The target was a Holliday junction resolvase, from a family of enzymes that cut four-way DNA junctions, and the chain shown may be only one domain of it. The binder was a 70-residue minibinder.

Target sequence: MNKSKEILEKSESVLREANSNWDSKNDWFHEGNVSRALVEYLKSQSYECKKDNSDNIHIHGADIIVCKGNKKEVIEVKGYPSDKYARGDKMGLKKPTKPSLQATHWFADCLKSTILNYTKYKDGKYTLQLAMCFPDDDKGIYRKKIDEIKPFFSEGNLDIKVYFVDKEGKIRIDNLNSNL
Starting binder sequence: QAEERRRRRIEAFRQLMEALMEALRNLLRDLGKNPEDRRRFQYLVQRFMKMFEEYVALMEEEEEEEEEEQ

Backbone model:
């Protein structure tokens, strides 16, 4: 019997067992939970929800589409990255990449998709409002990125609303195209 | 010296992002249904977001170094 292989397999089993109760979908900042909180808020504001990918975040296209009167909001949602692998042989183990660095990539992807939605969802029937939604953690990781990018949008004709969802489900609203 | 070089790179990224954003705003004013304008739109958006990622990575690298010194 190869003793080295047995030791490695046992070590990995112990680590998996220690982390077995963790599921990334239970983190309040998981995209599905953030999205559900936003949808509940929008419904409370009399929006009609036309598309809601909260239960399956891998579906193509915009994550949320809501309408109120002749206004249509097309919303891209991102969660905050876990510091642990969400699946596979390393599930529950700490990632080598910091969540804050991964969040930068997620933010850029979200904003890129949001800007591109301008042409994808432009429709003569509705006034289009582009939007993004992020979790609002205590460190303000996404708030800082929004603050960094605002100067580039302040005098444009690309109006983008930003929703922040905190761990209690409370909504805060901002706008990239704000002069202030 | 290395800190000064990093600061100059950060400012260069900011200036490039401002120029890309101005080009994007001008395109949006005249954006029609022309397929070529849509490709230019996608290209400008992609370039802007790539520059933004590099800019933020430089800023976060600086913050990490300051925290470790403390």
């Amino acid at each position: 019997m190869n003793k080295s292989k047995e030791i490695l397999e046992k070590s990995e089993s112990v680590l998996r067992e220690a982390n077995s109760n963790w599921d990334s979908k239970n983190d309040w900042f998981h995209e599905g939970n953030v999205s559900r909180a936003l949808v509940e808020y929008l419904k409370s504001q009399s929006y009609e929800c036309k598309k809601d990918n909260s239960d399956n975040i891998h579906i193509h296209g915009a994550d949320i589409i809501v309408c109120k009167g002749n206004k249509k909001e097309v919303i891209e949602v991102k969660g905050y990255p876990s510091d642990k692998y969400a699946r596979g042989d390393k599930m529950g183990l700490k990632k080598p990449t910091k969540p804050s660095l991964q969040a930068t990539h997620w933010f850029a992807d979200c904003l890129k998709s949001t800007i591109l939605n301008y042409t994808k969802y432009k429709d003569g029937k509705y006034t289009l409002q582009l939007a993004m939604c992020f979790p609002d953690d205590d460190k303000g990781i996404y708030r800082k990125k929004i603050d960094e990018i605002k100067p580039f949008f302040s005098e444009g004709n690309l109006d983008i609303k930003v929703y922040f969802v905190d761990k209690e489900g409370k909504i805060r609203i901002d706008n990239l195209n704000s002069n202030l | 010296q290395a800190e000064e070089r990093r600061r100059r790179r950060i400012e260069a990224f900011r200036q490039l992002m401002e120029a890309l954003m101005e080009a994007l705003r001008n395109l949006l004013r005249d954006l029609g249904k022309n397929p070529e304008d849509r490709r230019r739109f996608q290209y400008l958006v992609q370039r802007f977001m790539k520059m933004f990622e590099e800019y933020v990575a430089l800023m976060e690298e600086e913050e990490e170094e300051e925290e470790e010194e403390q």

Everything here was computed, not measured: both the structures and the verdicts came from a model's view of the interface, and whether any of these proteins really binds is unknown.

The starting binder was modelled as two long helices joined by a short loop, lying against a helical face of the target. Its first helix ran past target Phe152 and Phe153, with methionine 17 and methionine 21 among the residues touching them. Lower down this helix, arginine 25 reached the loop at Gly156, and leucine 28 met Tyr118 and Leu158. The second helix crossed a greasy strip of the target: phenylalanine 41 lay against Ile115, Leu116 and Thr119, phenylalanine 48 against Ile149, Phe152 and Phe153, and phenylalanine 52 against Phe107 and Ile149. Towards its far end the surroundings became more polar. There, binder glutamates 60 and 64 formed salt bridges with target Lys145 and Lys98. Each design below carried one mutation and was compared with the parent sequence, meaning the best binder found up to that point.

The first design changed valine 56 to serine, on the second helix. It outperformed the parent sequence in silico and replaced it. Valine 56 had rested on target Thr104, while serine 56 hydrogen-bonded to target Lys145 and Glu148. A small polar side chain probably suits these charged neighbors better than a greasy one. Nearby, binder glutamate 63 also gained a salt bridge with target Lys144.

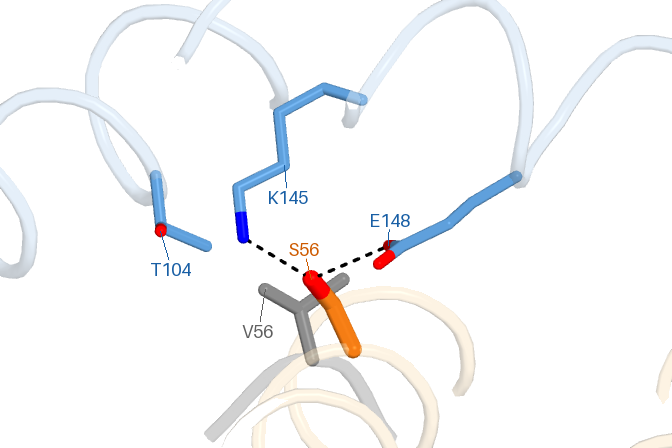
Valine 56 to serine, shown with target residues Thr104, Lys145 and Glu148; the old side chain is gray, the new one orange and the target's residues blue. Throughout, dashed lines are the polar contacts of just the one model drawn; the discussion ignores those that don't recur across predictions.

The next design changed phenylalanine 52 to valine, one turn before serine 56. It was inferior by the score, and the parent sequence stayed. Phenylalanine 52 had touched target Phe107, Lys145, Glu148 and Ile149; valine 52 kept Phe107 and added Leu111, but lost the other three. Binder phenylalanine 48 also lost its contact with Ile149. The shorter side chain, with no aromatic ring, probably covered too little of this mixed pocket.

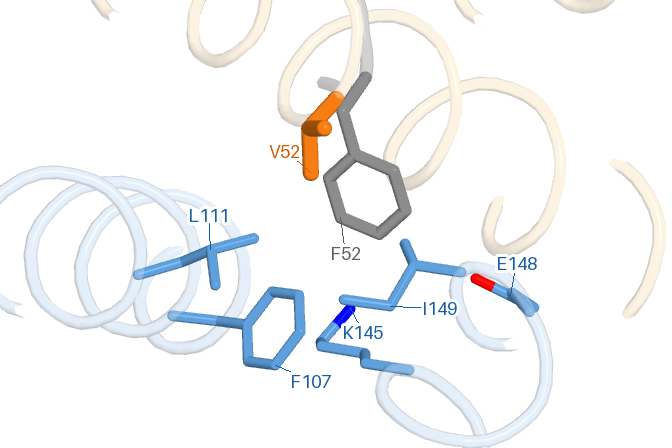
Phenylalanine 52 to valine, shown with target residues Phe107, Leu111, Lys145, Glu148 and Ile149.

At the same position, phenylalanine 52 to glutamine came next. This mutation was strongly disfavored by the calculation and was not kept. The model could not settle on a reliable placement, so there are no new contacts to compare with the old ones to Phe107, Lys145, Glu148 and Ile149. A plausible reason is that a polar amide is a poor substitute for an aromatic ring beside Phe107 and Ile149.

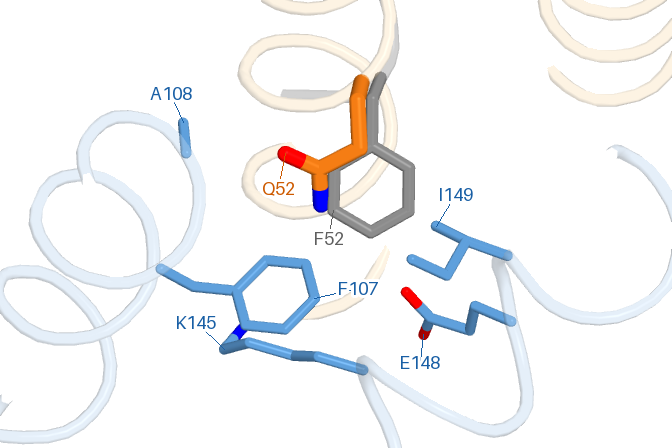
Phenylalanine 52 to glutamine, shown with target residues Phe107, Ala108, Lys145, Glu148 and Ile149.

Attention then moved to the start of the second helix, with phenylalanine 41 to arginine. The design was predicted to bind much worse, so the parent sequence was unchanged. Phenylalanine 41 had lain against target Ile115, Leu116 and Thr119, and with arginine there the model gave no trustworthy pose. Putting a positive charge against two greasy side chains, with no acidic partner among the contacts, likely carried a cost.

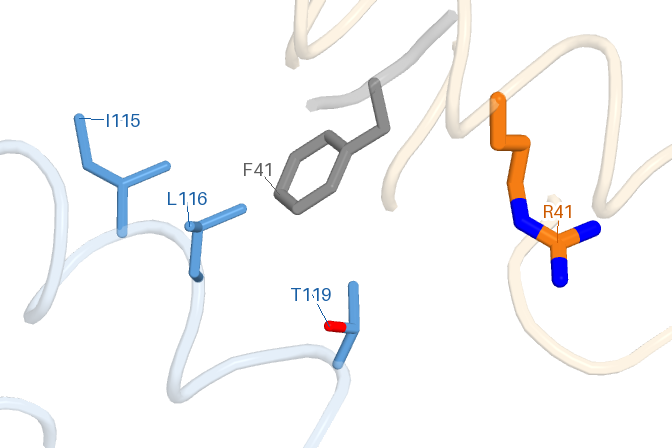
Phenylalanine 41 to arginine, shown with target residues Ile115, Leu116 and Thr119.

Phenylalanine 41 to tryptophan tested a larger aromatic side chain in the same place. It underperformed in silico, though not as heavily as arginine had, and was set aside. Tryptophan 41 still touched target Ile115 but no longer met Leu116 or Thr119. Its character suited the patch, so the likelier problem was its bulk, which this spot seemed unable to take in.

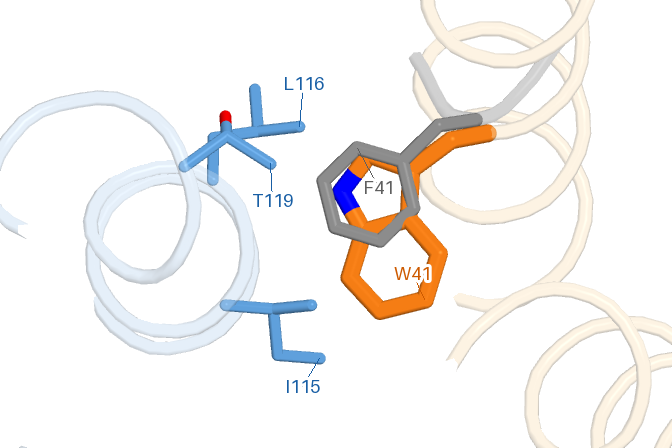
Phenylalanine 41 to tryptophan, shown with target residues Ile115, Leu116 and Thr119.

Near the far end of the second helix, glutamate 60 was changed to lysine. The calculation disfavored this design by a wide margin, and glutamate was retained. In the parent sequence, glutamate 60 made a salt bridge with target Lys145. Lysine reverses that charge, so attraction would be expected to become repulsion; the model found no dependable arrangement for the variant.

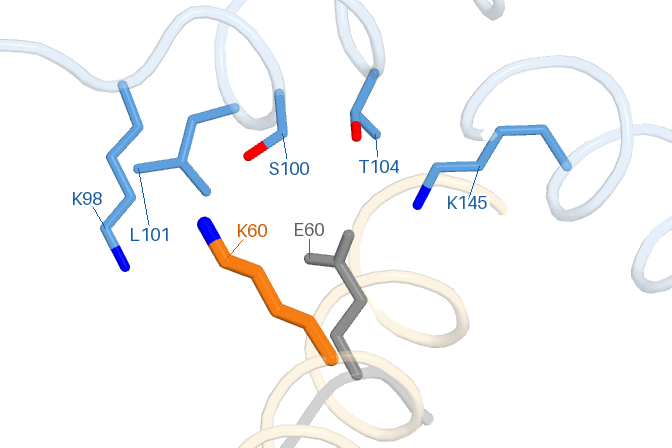
Glutamate 60 to lysine, with the variant laid onto the earlier design's pose, shown with target residues Lys98, Ser100, Leu101, Thr104 and Lys145.

On the first helix, methionine 17 to phenylalanine was tried against target Phe152. The mutation was expected to reduce affinity greatly, and methionine stayed. Methionine 17 had rested on Phe152, but the phenylalanine variant yielded no pose worth trusting. Since aromatic rings often pair well, the result is not obvious from chemistry alone; perhaps the stiffer ring fitted less easily than methionine's flexible chain.

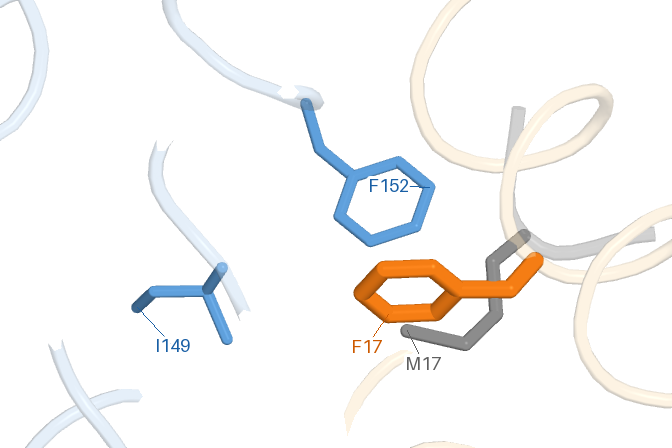
Methionine 17 to phenylalanine, shown with target residues Ile149 and Phe152.

Further along that helix, arginine 25 was changed to glutamine. This design was superior by the score and became the new parent sequence, now carrying both serine 56 and glutamine 25. Arginine 25 had hydrogen-bonded to the backbone of target Phe152 and touched Glu155 and Gly156. Glutamine 25 kept Gly156 and hydrogen-bonded instead to the backbone of Asn157 and Leu158. A shorter, uncharged amide may suit this exposed loop backbone well, although the loss of arginine's contact with Glu155 shows that the exchange was not all gain.

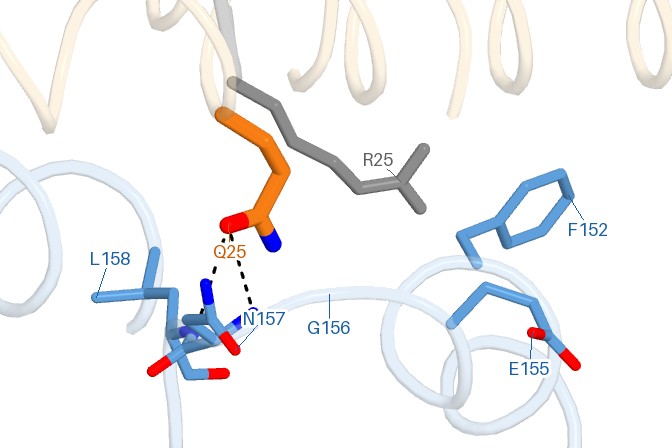
Arginine 25 to glutamine, shown with target residues Phe152, Glu155, Gly156, Asn157 and Leu158.

Phenylalanine 52 to methionine returned to the central pocket. It was predicted to bind far worse than the parent sequence and was dropped. Phenylalanine 52 had been in contact with target Phe107 and Ile149, and the model offered no firm placement for methionine. Methionine is greasy and fairly large, so hydrophobicity alone did not seem enough here; the aromatic ring itself may matter.

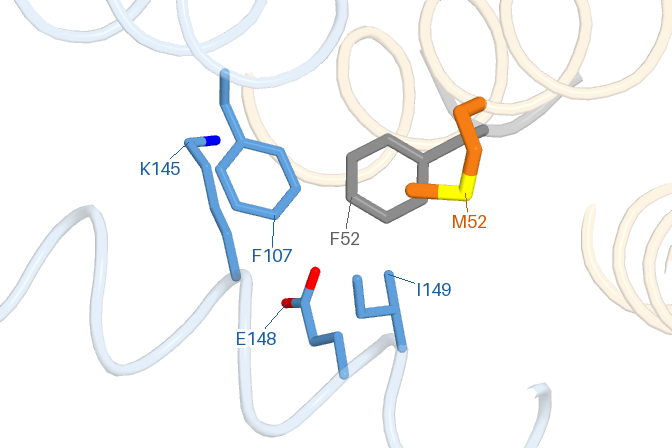
Phenylalanine 52 to methionine, shown with target residues Phe107, Lys145, Glu148 and Ile149.

Serine 56, introduced earlier, was next changed to tyrosine. The score fell far below that of the parent sequence, and serine was kept. Tyrosine 56 touched target Thr104, Lys145 and Glu148 and hydrogen-bonded to the backbone of Lys145, so it was hardly short of contacts of its own. Elsewhere, however, binder phenylalanine 48 lost Ile149, tyrosine 55 lost Phe152 and glutamate 63 lost its salt bridge with Lys144. The large side chain probably disturbed its surroundings more than its new contacts repaid.

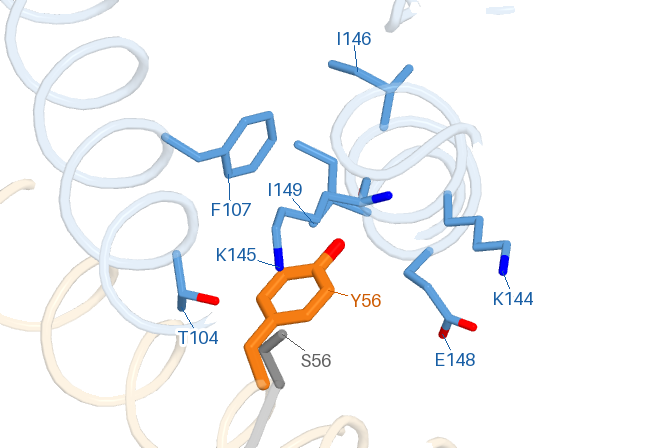
Serine 56 to tyrosine, shown with target residues Thr104, Phe107, Lys144, Lys145, Ile146, Glu148 and Ile149.

Phenylalanine 52 to glutamine was then repeated, this time with glutamine 25 in the background. Again it was heavily disfavored by the calculation, and the parent sequence held. Here glutamine 52 could be placed: it still touched target Phe107 but lost Ile149, as did binder phenylalanine 48. Glutamate 60 gained a hydrogen bond to Ser100, which evidently did not compensate. The polar side chain again looked out of place in a largely greasy pocket.

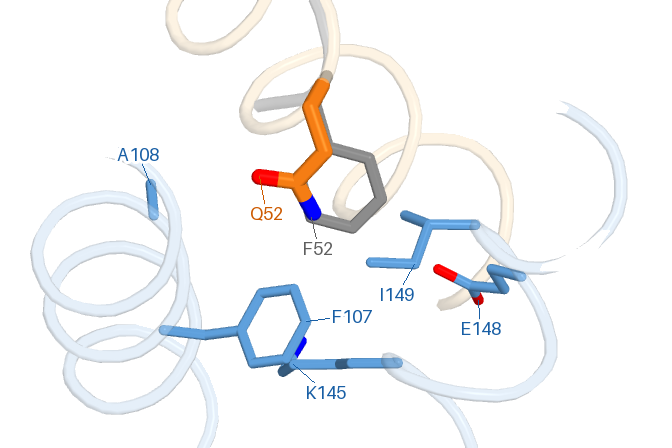
Phenylalanine 52 to glutamine in the updated background, shown with target residues Phe107, Ala108, Lys145, Glu148 and Ile149.

Methionine 17 to valine tested a smaller side chain on the first helix. It was much inferior by the score and was not carried forward. Valine 17 still touched target Phe152, and other contacts shifted: binder phenylalanine 52 reached Phe152 while phenylalanine 48 left it for Ile115. Valine's shorter reach may have weakened the hold on Phe152, but the contacts do not fully explain so large a drop.

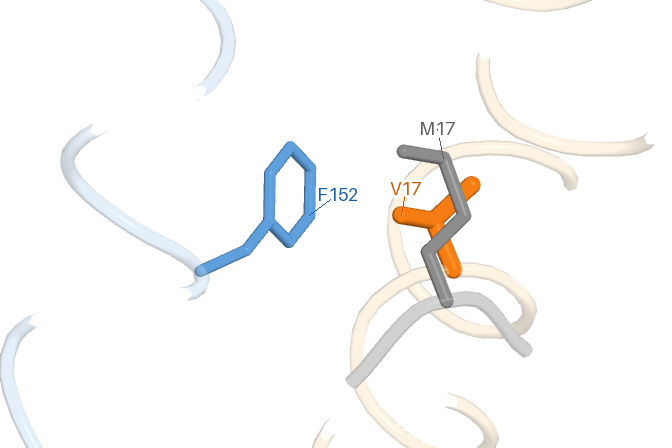
Methionine 17 to valine, shown with target residue Phe152.

At the edge of the interface, leucine 28 was changed to lysine. The design scored about level with the parent sequence, so leucine was retained. Leucine 28 had rested on target Tyr118 and Leu158. Lysine 28 kept both, touched Asn157 and hydrogen-bonded to its backbone. The added polar contact may simply have offset what was lost in greasy character.

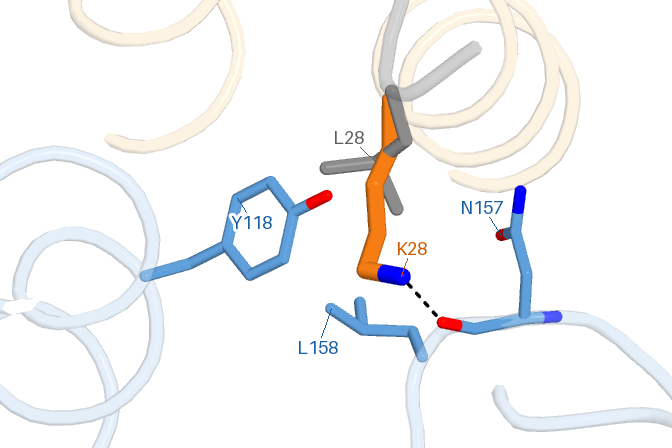
Leucine 28 to lysine, shown with target residues Tyr118, Asn157 and Leu158.

In the middle of the second helix, methionine 49 was changed to alanine. This mutation was favored by the calculation and joined serine 56 and glutamine 25 in the parent sequence. Methionine 49 had touched target Ala108, Leu111 and Lys112, whereas alanine 49 met only Lys112. Yet nearby binder residues gained contacts: phenylalanine 48 with Leu111, glutamate 53 with Thr104 and arginine 38 with Thr119. Removing bulk here may have let the helix sit better against the target.

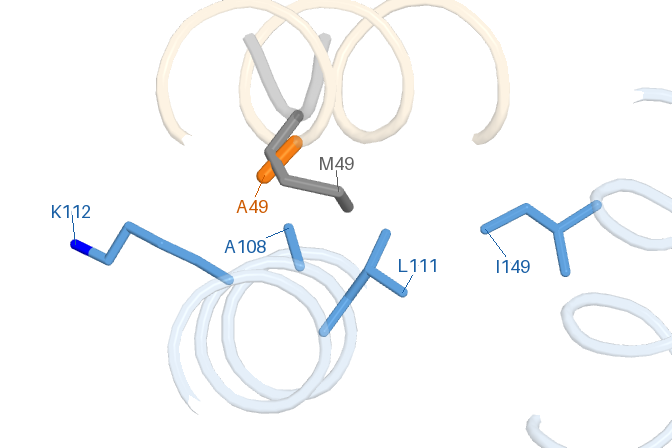
Methionine 49 to alanine, shown with target residues Ala108, Leu111, Lys112 and Ile149.

Glutamine 46 to serine followed, on the same helix. Its score was essentially unchanged, and glutamine was kept. Glutamine 46 had rested on target Lys112, while the shorter serine made only marginal contact with it. That contact apparently contributed little to the predicted binding.

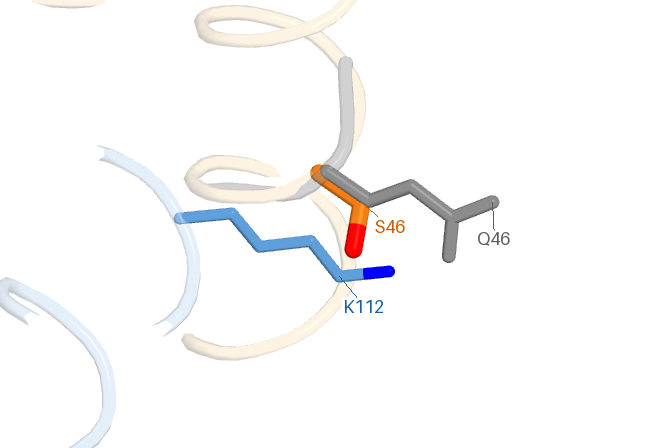
Glutamine 46 to serine, shown with target residue Lys112.

The best design overall therefore carried three mutations, valine 56 to serine, arginine 25 to glutamine and methionine 49 to alanine, and it was predicted to bind far better than the starting binder.

Final binder sequence: QAEERRRRRIEAFRQLMEALMEALQNLLRDLGKNPEDRRRFQYLVQRFAKMFEEYSALMEEEEEEEEEEQ

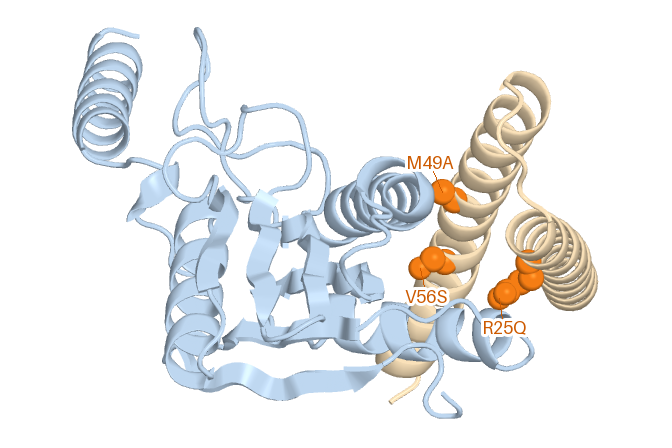
The whole final complex, with the target in pale blue, the binder in pale orange and the side chains that differ from the start as orange spheres.

Taken together, the predictions favor a binder that sets a greasy stripe against the target's helices and surrounds it with well-matched polar groups. Position 52 appears to want phenylalanine beside target Phe107 and Ile149: valine, methionine and glutamine all scored worse. Position 41 also favors phenylalanine, against Ile115, Leu116 and Thr119; arginine brought charge and tryptophan probably too much bulk. Position 17 favors methionine against Phe152, since both phenylalanine and valine fell far behind, though the reason remains unsure.

Around that stripe, small or polar side chains did well in places. Position 56 favors serine near Lys145 and Glu148, over both valine and the much larger tyrosine. Position 25 favors glutamine, which can hydrogen-bond to the loop backbone at Asn157 and Leu158. Position 49 favors alanine over methionine near Lys112, a reminder that fewer contacts at one residue can accompany a better predicted interface. The target's lysines call for acidic partners: glutamate 60 should not become lysine, and glutamates 63 and 64, though never varied, were modelled in salt bridges with Lys144 and Lys98. Positions 28 and 46 looked tolerant of the single changes tried. What the predictions advise against is charge or polarity in the greasy pockets, extra bulk where the fit is close, and positive charge facing the target's lysines.